The target is the ribosomal silencing factor RsfS from Coxiellaceae.

Target sequence: MMSNALVKIIINTMRKHDGLRINNFNTTILSTLADYIIICSAVSERHASTLANKIVWQMKQCGTLCFSVEGNAKSGWILIDFLDIIVHIMLPDVRNFYNLEELWSM

Starting nanobody, numbered sequentially along the chain: QVQLVESGGGSVQAGGSLRLSCAASGNTSSIKMMGWFRQGPGKEREGVASILLLYSRPYYTDSVKGRFTISQDNAKNTIYLQMNSLKPEDTAMYFCAGIRRLEGNPLLAGDMDYWGRGTQVTVSS

Structure prediction before any mutation:
């Protein structure tokens, strides 16, 4: 399945499970590790865990296994690495502090 | 086991420049962020600059913004701190530090997992 189709599946899963402030970025030009970066916020540690689990599950049903999961819900930052796609799930305070989106917005 | 070794410290007159290096060795693939901290005489260790290695995303304390630049060379497992327009108040022992997980504040000393032994920077007026 093409990466852009997988991005849509991830975003739909985030929406279905009440992920907030969903943004995605095409990073193919930036010589980065991934072609796409997807970020959403969770309202709680439990919500972050649920989002992560649902995304990993849904991608597995599409034949795509994650390479790794870094961080954890208690830290307020979960990173799911699908190689061509990196997914960030962050609590609002953590997302605002690290401000990763600044890297890709100009 | 991770070891952090700083170099590049020294003495310089105000307005001058120095470049610090921190080489990481051992199980370096576990390090998610690295940074520079400093401790002046009788003061607590404070964050100066840190970098999220995955994206080369820098973070700076306000007092060094515009003067200091943190960067990395992934091939050498090394980070750098370019210090320009140095002031006497920048005089301190400078320490390299690292975090193993995506958590904590990259400018808070209490959240660091690994520390180097430090390199002295002295800025005379």
């Amino acid at each position: 399945m093409m990466s852009n189709a997988l991005v849509k599946i991830i975003i739909n899963t985030m929406r279905k499970h009440d992920g907030l402030r969903i943004n995605n970025f095409n990073t193919t030009i930036l010589s980065t590790l991934a072609d796409y970066i997807i970020i959403c916020s969770a309202v709680s540690e439990r919500h972050a865990s649920t989002l992560a689990n649902k995304i990993v599950w849904q991608m597995k049903q599409c034949g795509t296994l994650c390479f790794s999961v870094e961080g954890n819900a208690k830290s307020g930052w979960i990173l799911i690495d699908f190689l061509d796609i990196i997914v960030h799930i962050m609590l609002p305070d953590v997302r605002n502090f690290y401000n990763l989106e600044e890297l890709w917005s100009m | 086991q991770v070891q952090l070794v700083e170099s590049g410290g020294g003495s310089v007159q105000a307005g001058g420049s120095l470049r610090l290096s921190c080489a990481a060795s051992g199980n370096t693939s576990s390090i998610k962020m690295m940074g520079w901290f400093r401790q002046g005489p009788g003061k607590e260790r404070e964050g100066v600059a840190s970098i999220l290695l995955l994206y080369s995303r820098p973070y700076y304390t306000d007092s060094v913004k515009g003067r200091f630049t943190i960067s990395q060379d992934n091939a050498k497992n090394t980070i750098y701190l370019q210090m320009n327009s140095l002031k006497p108040e920048d005089t301190a022992m400078y320490f390299c530090a690292g975090i193993r997980r995506l958590e904590g504040n990259p400018l808070l000393a209490g959240d660091m997992d690994y520390w180097g032994r430090g390199t002295q920077v002295t800025v005379s007026s």

All structures and affinity comparisons here are computed predictions, and none has been tested by experiment.

## Variant 1

Combining L102I, G104L and N105K in CDR3 lowers predicted affinity, so the starting nanobody remains the parent sequence. Binder Leu102 packs against target Glu70, Trp77 and Leu79 and makes a backbone hydrogen bond to Ser75, whereas isoleucine keeps only Trp77 and Leu79. The binder's Lys105 gives up the asparagine's contact with target Phe97, and its Leu104 adds nothing new. These losses probably contribute, though their shares cannot be separated.

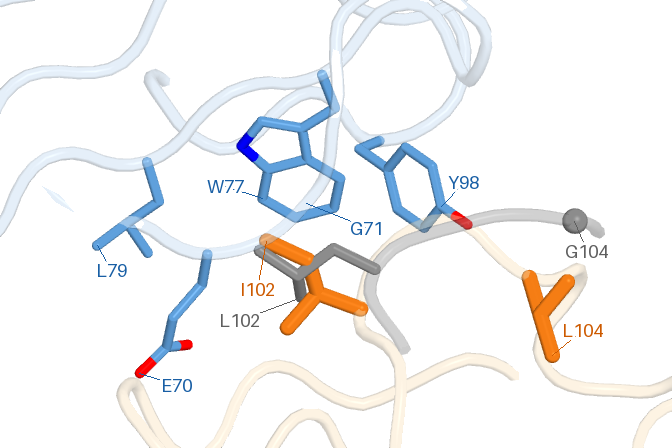
L102I and G104L near target Glu70, Trp77, Leu79 and Tyr98, with old side chains gray, new ones orange and target residues blue. These views use one predicted model apiece and draw its polar contacts as dashes; the description keeps to bonds found in a majority of the models.

## Variant 2

With Y55F and Y59F in CDR2 and G104S in CDR3, predicted affinity is much lower, and no reliable complex emerges. In the parent sequence, Tyr55 nestles among target Ile37, His88, Leu100, Leu103 and Trp104 and hydrogen-bonds to His88, while Tyr59 bonds to the backbone of target Tyr98. Phenylalanine lacks the hydroxyl for such bonds, a plausible cause, although G104S may also matter.

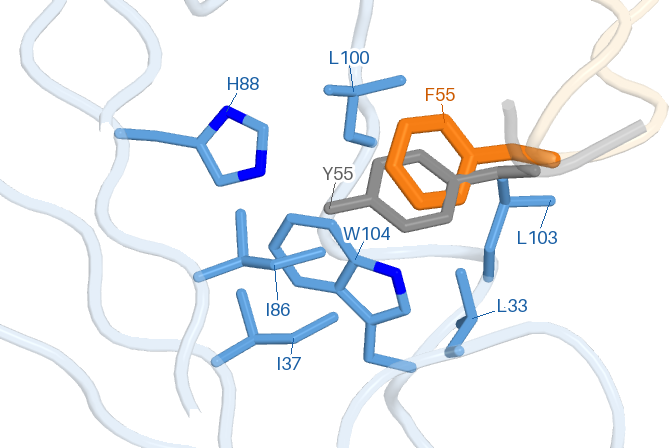
Y55F among target Ile37, His88, Leu100, Leu103 and Trp104.

## Variant 3

R57K alone, in CDR2, raises predicted affinity and is carried forward. Both side chains form a salt bridge with target Glu102 and touch Leu103. Lysine moves the hydrogen bond from the target's Asn99 backbone to that of Tyr98, and adds packing against Leu100 and Glu102. Its slimmer tip apparently fits closer while preserving the positive charge.

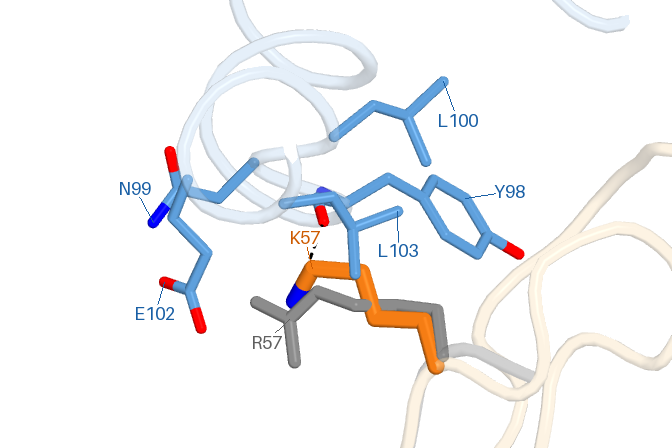
R57K beside target Tyr98, Asn99, Leu100, Glu102 and Leu103.

## Variant 4

Predicted affinity is higher with L54R in CDR2 and E103V in CDR3, and both join the parent sequence. Binder Leu54 touches only target Leu33, but arginine forms salt bridges with Glu70 and Asp81 and lies against Leu79. The binder's Glu103 hardly reaches the target, whereas Val103 makes a backbone hydrogen bond to target Tyr98. Both mutations make the binder less negative, which may suit this acidic site.

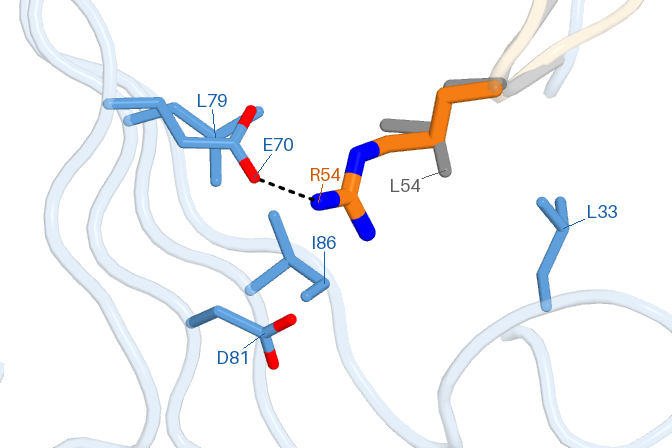
L54R with target Leu33, Glu70, Leu79 and Asp81.

## Variant 5

The CDR1 mutation K32R leaves predicted affinity about the same, and the parent sequence keeps its lysine. Either residue packs against target Glu70 and forms a salt bridge with it, suggesting that charge matters more here than the shape of the tip.

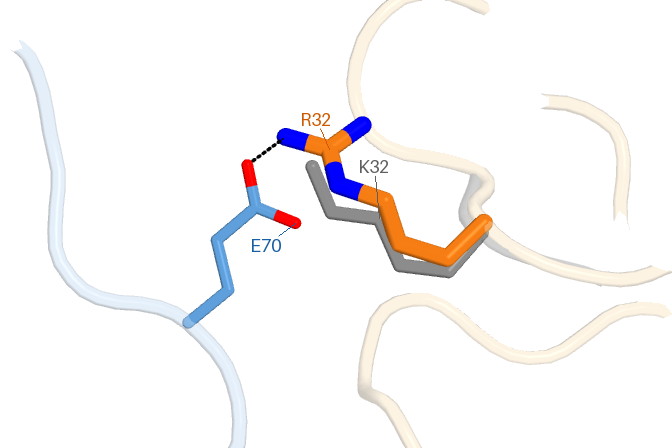
K32R next to target Glu70.

## Variant 6

Together, K32Y, R54F and P106L give lower predicted affinity. Binder Tyr32 replaces a salt bridge to target Glu70 with a hydrogen bond, and Phe54 trades the bridges to Glu70 and Asp81 for contact with Leu33. In CDR3, Leu106 keeps proline's packing and adds a backbone hydrogen bond to target Tyr98. That gain seems too small to offset the lost charge pairing.

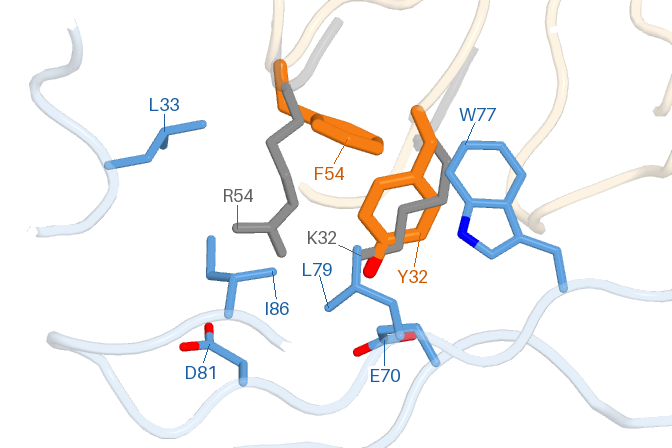
R54F and K32Y near target Leu33, Glu70, Leu79 and Asp81.

## Variant 7

Y55M, K57R and Y59W, all in CDR2, reduce predicted affinity sharply and leave the binding pose uncertain. Methionine lacks the ring and hydroxyl that binder Tyr55 presents to target His88 and its neighbors. Arginine undoes an earlier gain, and tryptophan may be too bulky where binder Tyr59 meets target Phe97 and Tyr98.

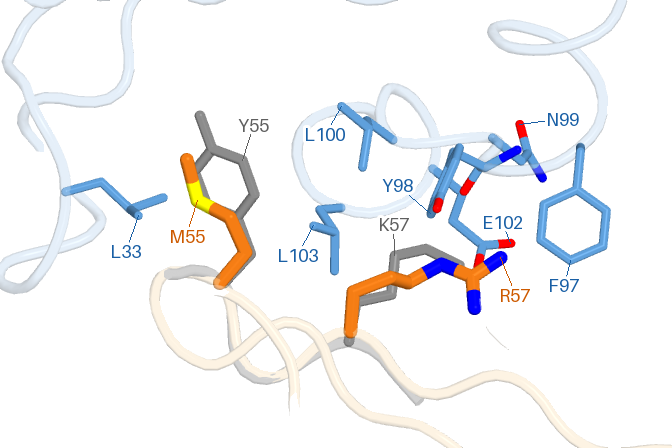
Y55M and K57R, laid onto the parent's pose, near target Tyr98, Leu100, Glu102 and Leu103.

## Variant 8

On its own, L102T lowers predicted affinity. The binder's threonine hydrogen-bonds to target Ser75 and the Trp77 backbone and still touches Trp77, but it loses leucine's packing against Glu70, Gly71 and Leu79. A short polar side chain appears to be a poor exchange for a longer hydrophobic one here, even when it finds hydrogen-bond partners.

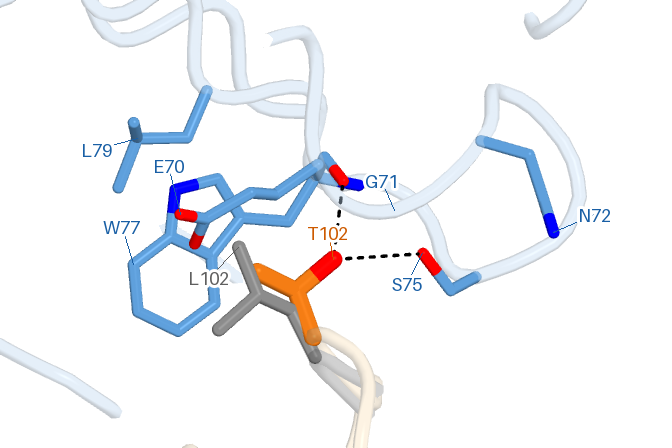
L102T beside target Glu70, Gly71, Ser75, Trp77 and Leu79.

## Variant 9

Pairing K32Y with Y55H makes predicted affinity much lower, with no dependable placement on the target. The first mutation removes the charge facing target Glu70. The second puts a smaller, more polar ring into a largely hydrophobic pocket, where it may fail to match tyrosine's packing or reach target His88.

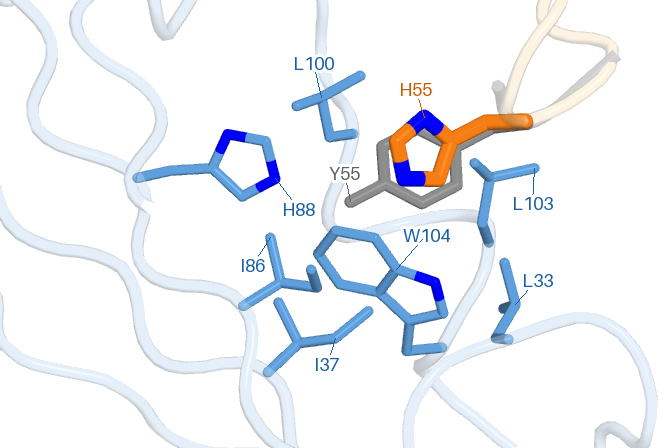
Y55H, laid onto the parent's pose, among target Ile37, His88, Leu100, Leu103 and Trp104.

## Variant 10

Predicted affinity falls steeply with K32F, K57R and P106N. Binder Phe32 touches target Glu70 and Gly71 but cannot form a salt bridge. Arg57 keeps its bridge to target Glu102 while losing the Tyr98 hydrogen bond and Leu100 contact. The binder's Asn106 makes no stable contact, where proline rested on target Phe97 and Tyr98. Losses at all three positions probably add up.

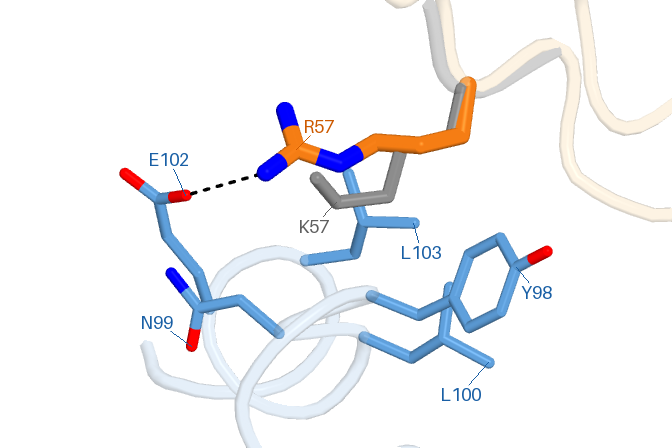
K57R near target Tyr98, Asn99, Leu100, Glu102 and Leu103.

## Variant 11

K32R, L52F and P106N yield higher predicted affinity, and this variant becomes the parent sequence. Binder Arg32 preserves the salt bridge to target Glu70. In CDR2, the larger Phe52 spans target Trp77 and Leu100, where leucine reached only Trp77. Asn106 gives up proline's contact with target Phe97 but now packs on Tyr98 and bonds to it through the backbone. The binder's Asn105 and Leu107 take up contact with Phe97, and its Met33 gains Trp77.

Since K32R alone was neutral, the benefit probably comes from the other two mutations. The contrast with variant 10 suggests that Asn106 depends on its surroundings.

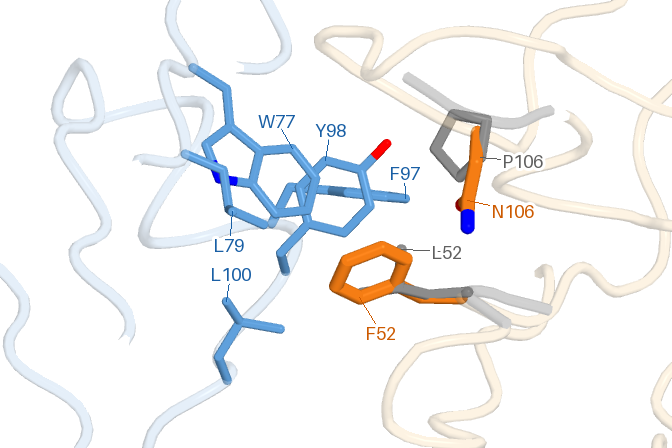
L52F and P106N with target Trp77, Phe97, Tyr98 and Leu100.

## Variant 12

With K57V and L102Q, predicted affinity is far lower and the complex cannot be modelled with confidence. Valine has neither the length nor the charge to pair with target Glu102. Glutamine brings a polar amide to where the binder's Leu102 covers target Trp77 and Leu79. Either could be responsible.

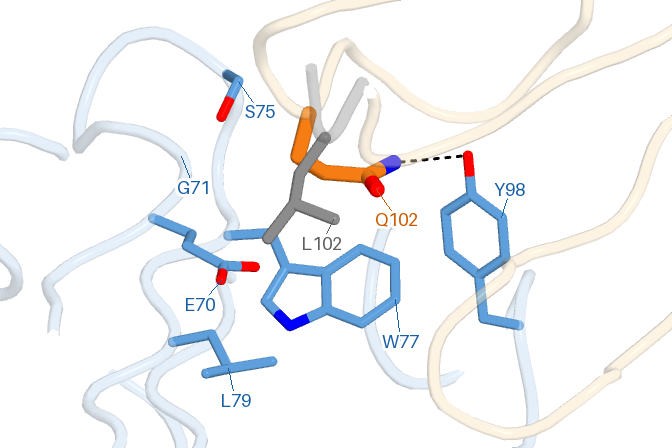
L102Q near target Glu70, Gly71, Trp77 and Leu79.

## Variant 13

R32G with L102F also gives much lower predicted affinity, and no trustworthy pose. Glycine removes the side chain that pairs with target Glu70. Phenylalanine keeps binder position 102 hydrophobic, but its rigid ring may not fit the space leucine fills beside target Trp77.

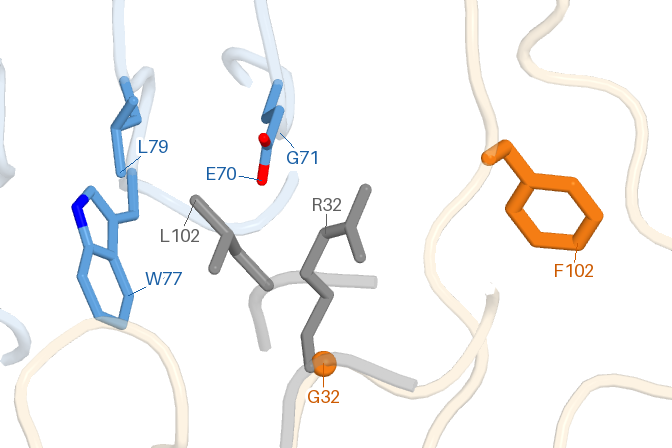
L102F and R32G, laid onto the parent's pose, near target Glu70, Gly71, Trp77 and Leu79.

## Variant 14

A large drop in predicted affinity follows R32F, K57R and V103R. Binder Phe32 touches target Glu70 without a salt bridge, and Arg57 again loses lysine's contacts with Tyr98 and Leu100. The binder's Arg103 retains valine's backbone hydrogen bond, while its Tyr59 and Leu107 slip off target Phe97. The mutations at 32 and 57, shared with variant 10, are the likelier causes.

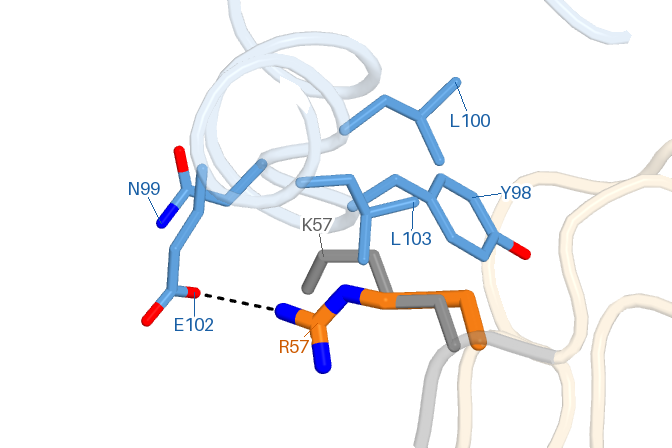
K57R alongside target Tyr98, Asn99, Leu100, Glu102 and Leu103.

## Variant 15

Y59K and N105W make predicted affinity much lower, leaving no well-defined complex. Both parent residues touch target Phe97, and Tyr59 also packs on Tyr98 and bonds to its backbone. Lysine puts a flexible, charged chain against this aromatic surface, and tryptophan may crowd it.

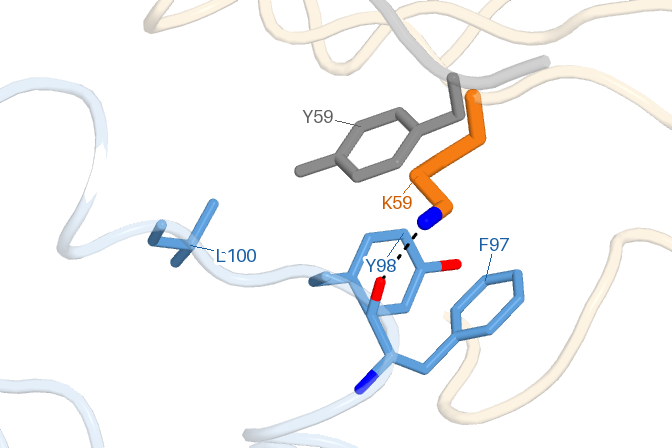
Y59K beside target Phe97, Tyr98 and Leu100.

## Variant 16

Predicted affinity is lower with F52L, S56G and N105G. Binder Leu52 no longer reaches target Leu100, and Met33 loses Trp77. Gly105 swaps packing on target Phe97 for a backbone hydrogen bond to Tyr98, while the binder's Asn106 does the reverse. Binder position 56 makes no lasting contact either way. Reduced packing may explain the result, as may the flexibility of two added glycines.

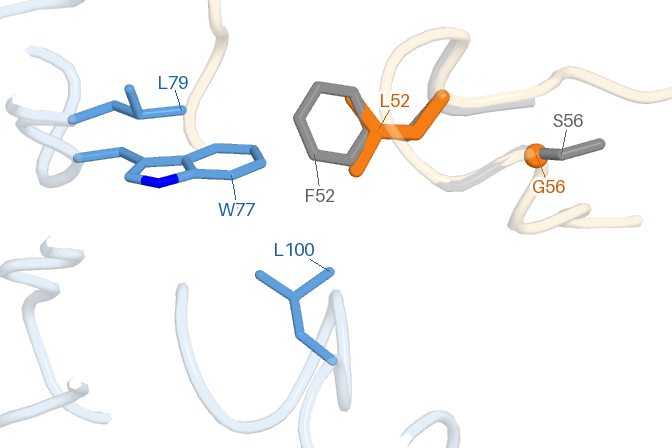
F52L and S56G near target Trp77, Leu79 and Leu100.

## Variant 17

R54S, Y55S and N105P lower predicted affinity greatly, and the model settles on no reliable pose. The serines remove the binder's salt bridges from position 54 to target Glu70 and Asp81, along with the ring that fills the pocket beside His88. Proline may also distort CDR3.

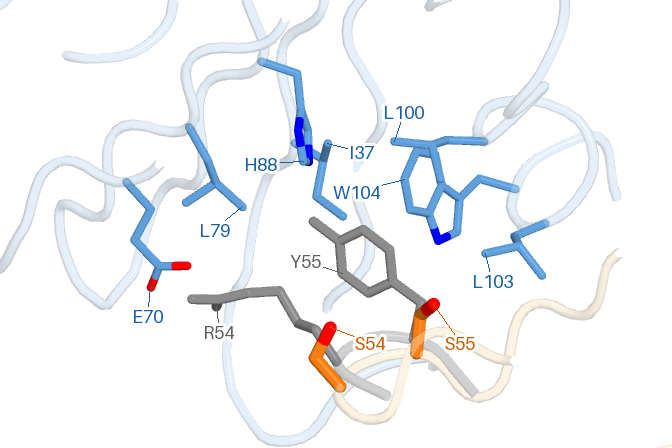
Y55S and R54S, laid onto the parent's pose, near target Glu70, Leu79, His88, Leu100 and Trp104.

## The final design

Variant 11 is the best overall, carrying K32R, L52F, L54R, R57K, E103V and P106N. Its interface is confidently modelled, and its predicted affinity is much higher than the starting nanobody's.

Final sequence: QVQLVESGGGSVQAGGSLRLSCAASGNTSSIRMMGWFRQGPGKEREGVASIFLRYSKPYYTDSVKGRFTISQDNAKNTIYLQMNSLKPEDTAMYFCAGIRRLVGNNLLAGDMDYWGRGTQVTVSS

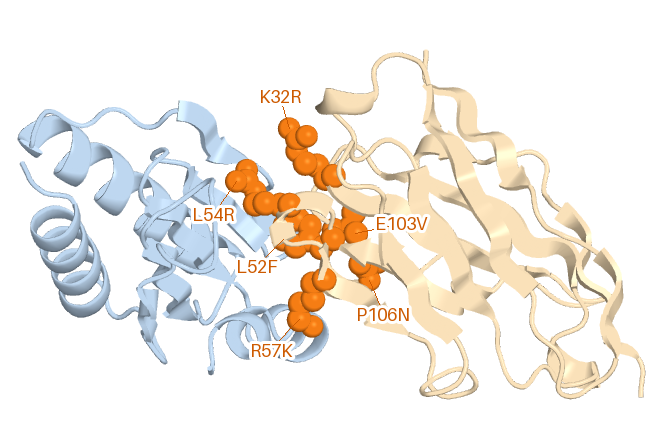
The final complex, with the target pale blue, the binder pale orange and side chains that differ from the start as orange spheres.

The predictions favor a binder that covers the hydrophobic surface of RsfS and meets its acidic residues with positive charges. Binder position 32 takes lysine or arginine for target Glu70, and arginine at 54 reaches both Glu70 and Asp81. At 57, facing target Glu102, lysine does better than arginine.

For packing, the models favor binder Tyr55 in the pocket around target His88 and Tyr59 against Phe97 and Tyr98. Every variant replacing either tyrosine lost its reliable pose, though each carried other mutations too. Binder Leu102 suits target Trp77 and Leu79, and Phe52 links Trp77 with Leu100. Binder residues 103 and 105 to 107 complete the interface with backbone hydrogen bonds to target Tyr98 and packing on it and Phe97.

On these predictions, avoid removing the positive charges, replacing either tyrosine, or trading the packing of binder Leu102 for polar contacts.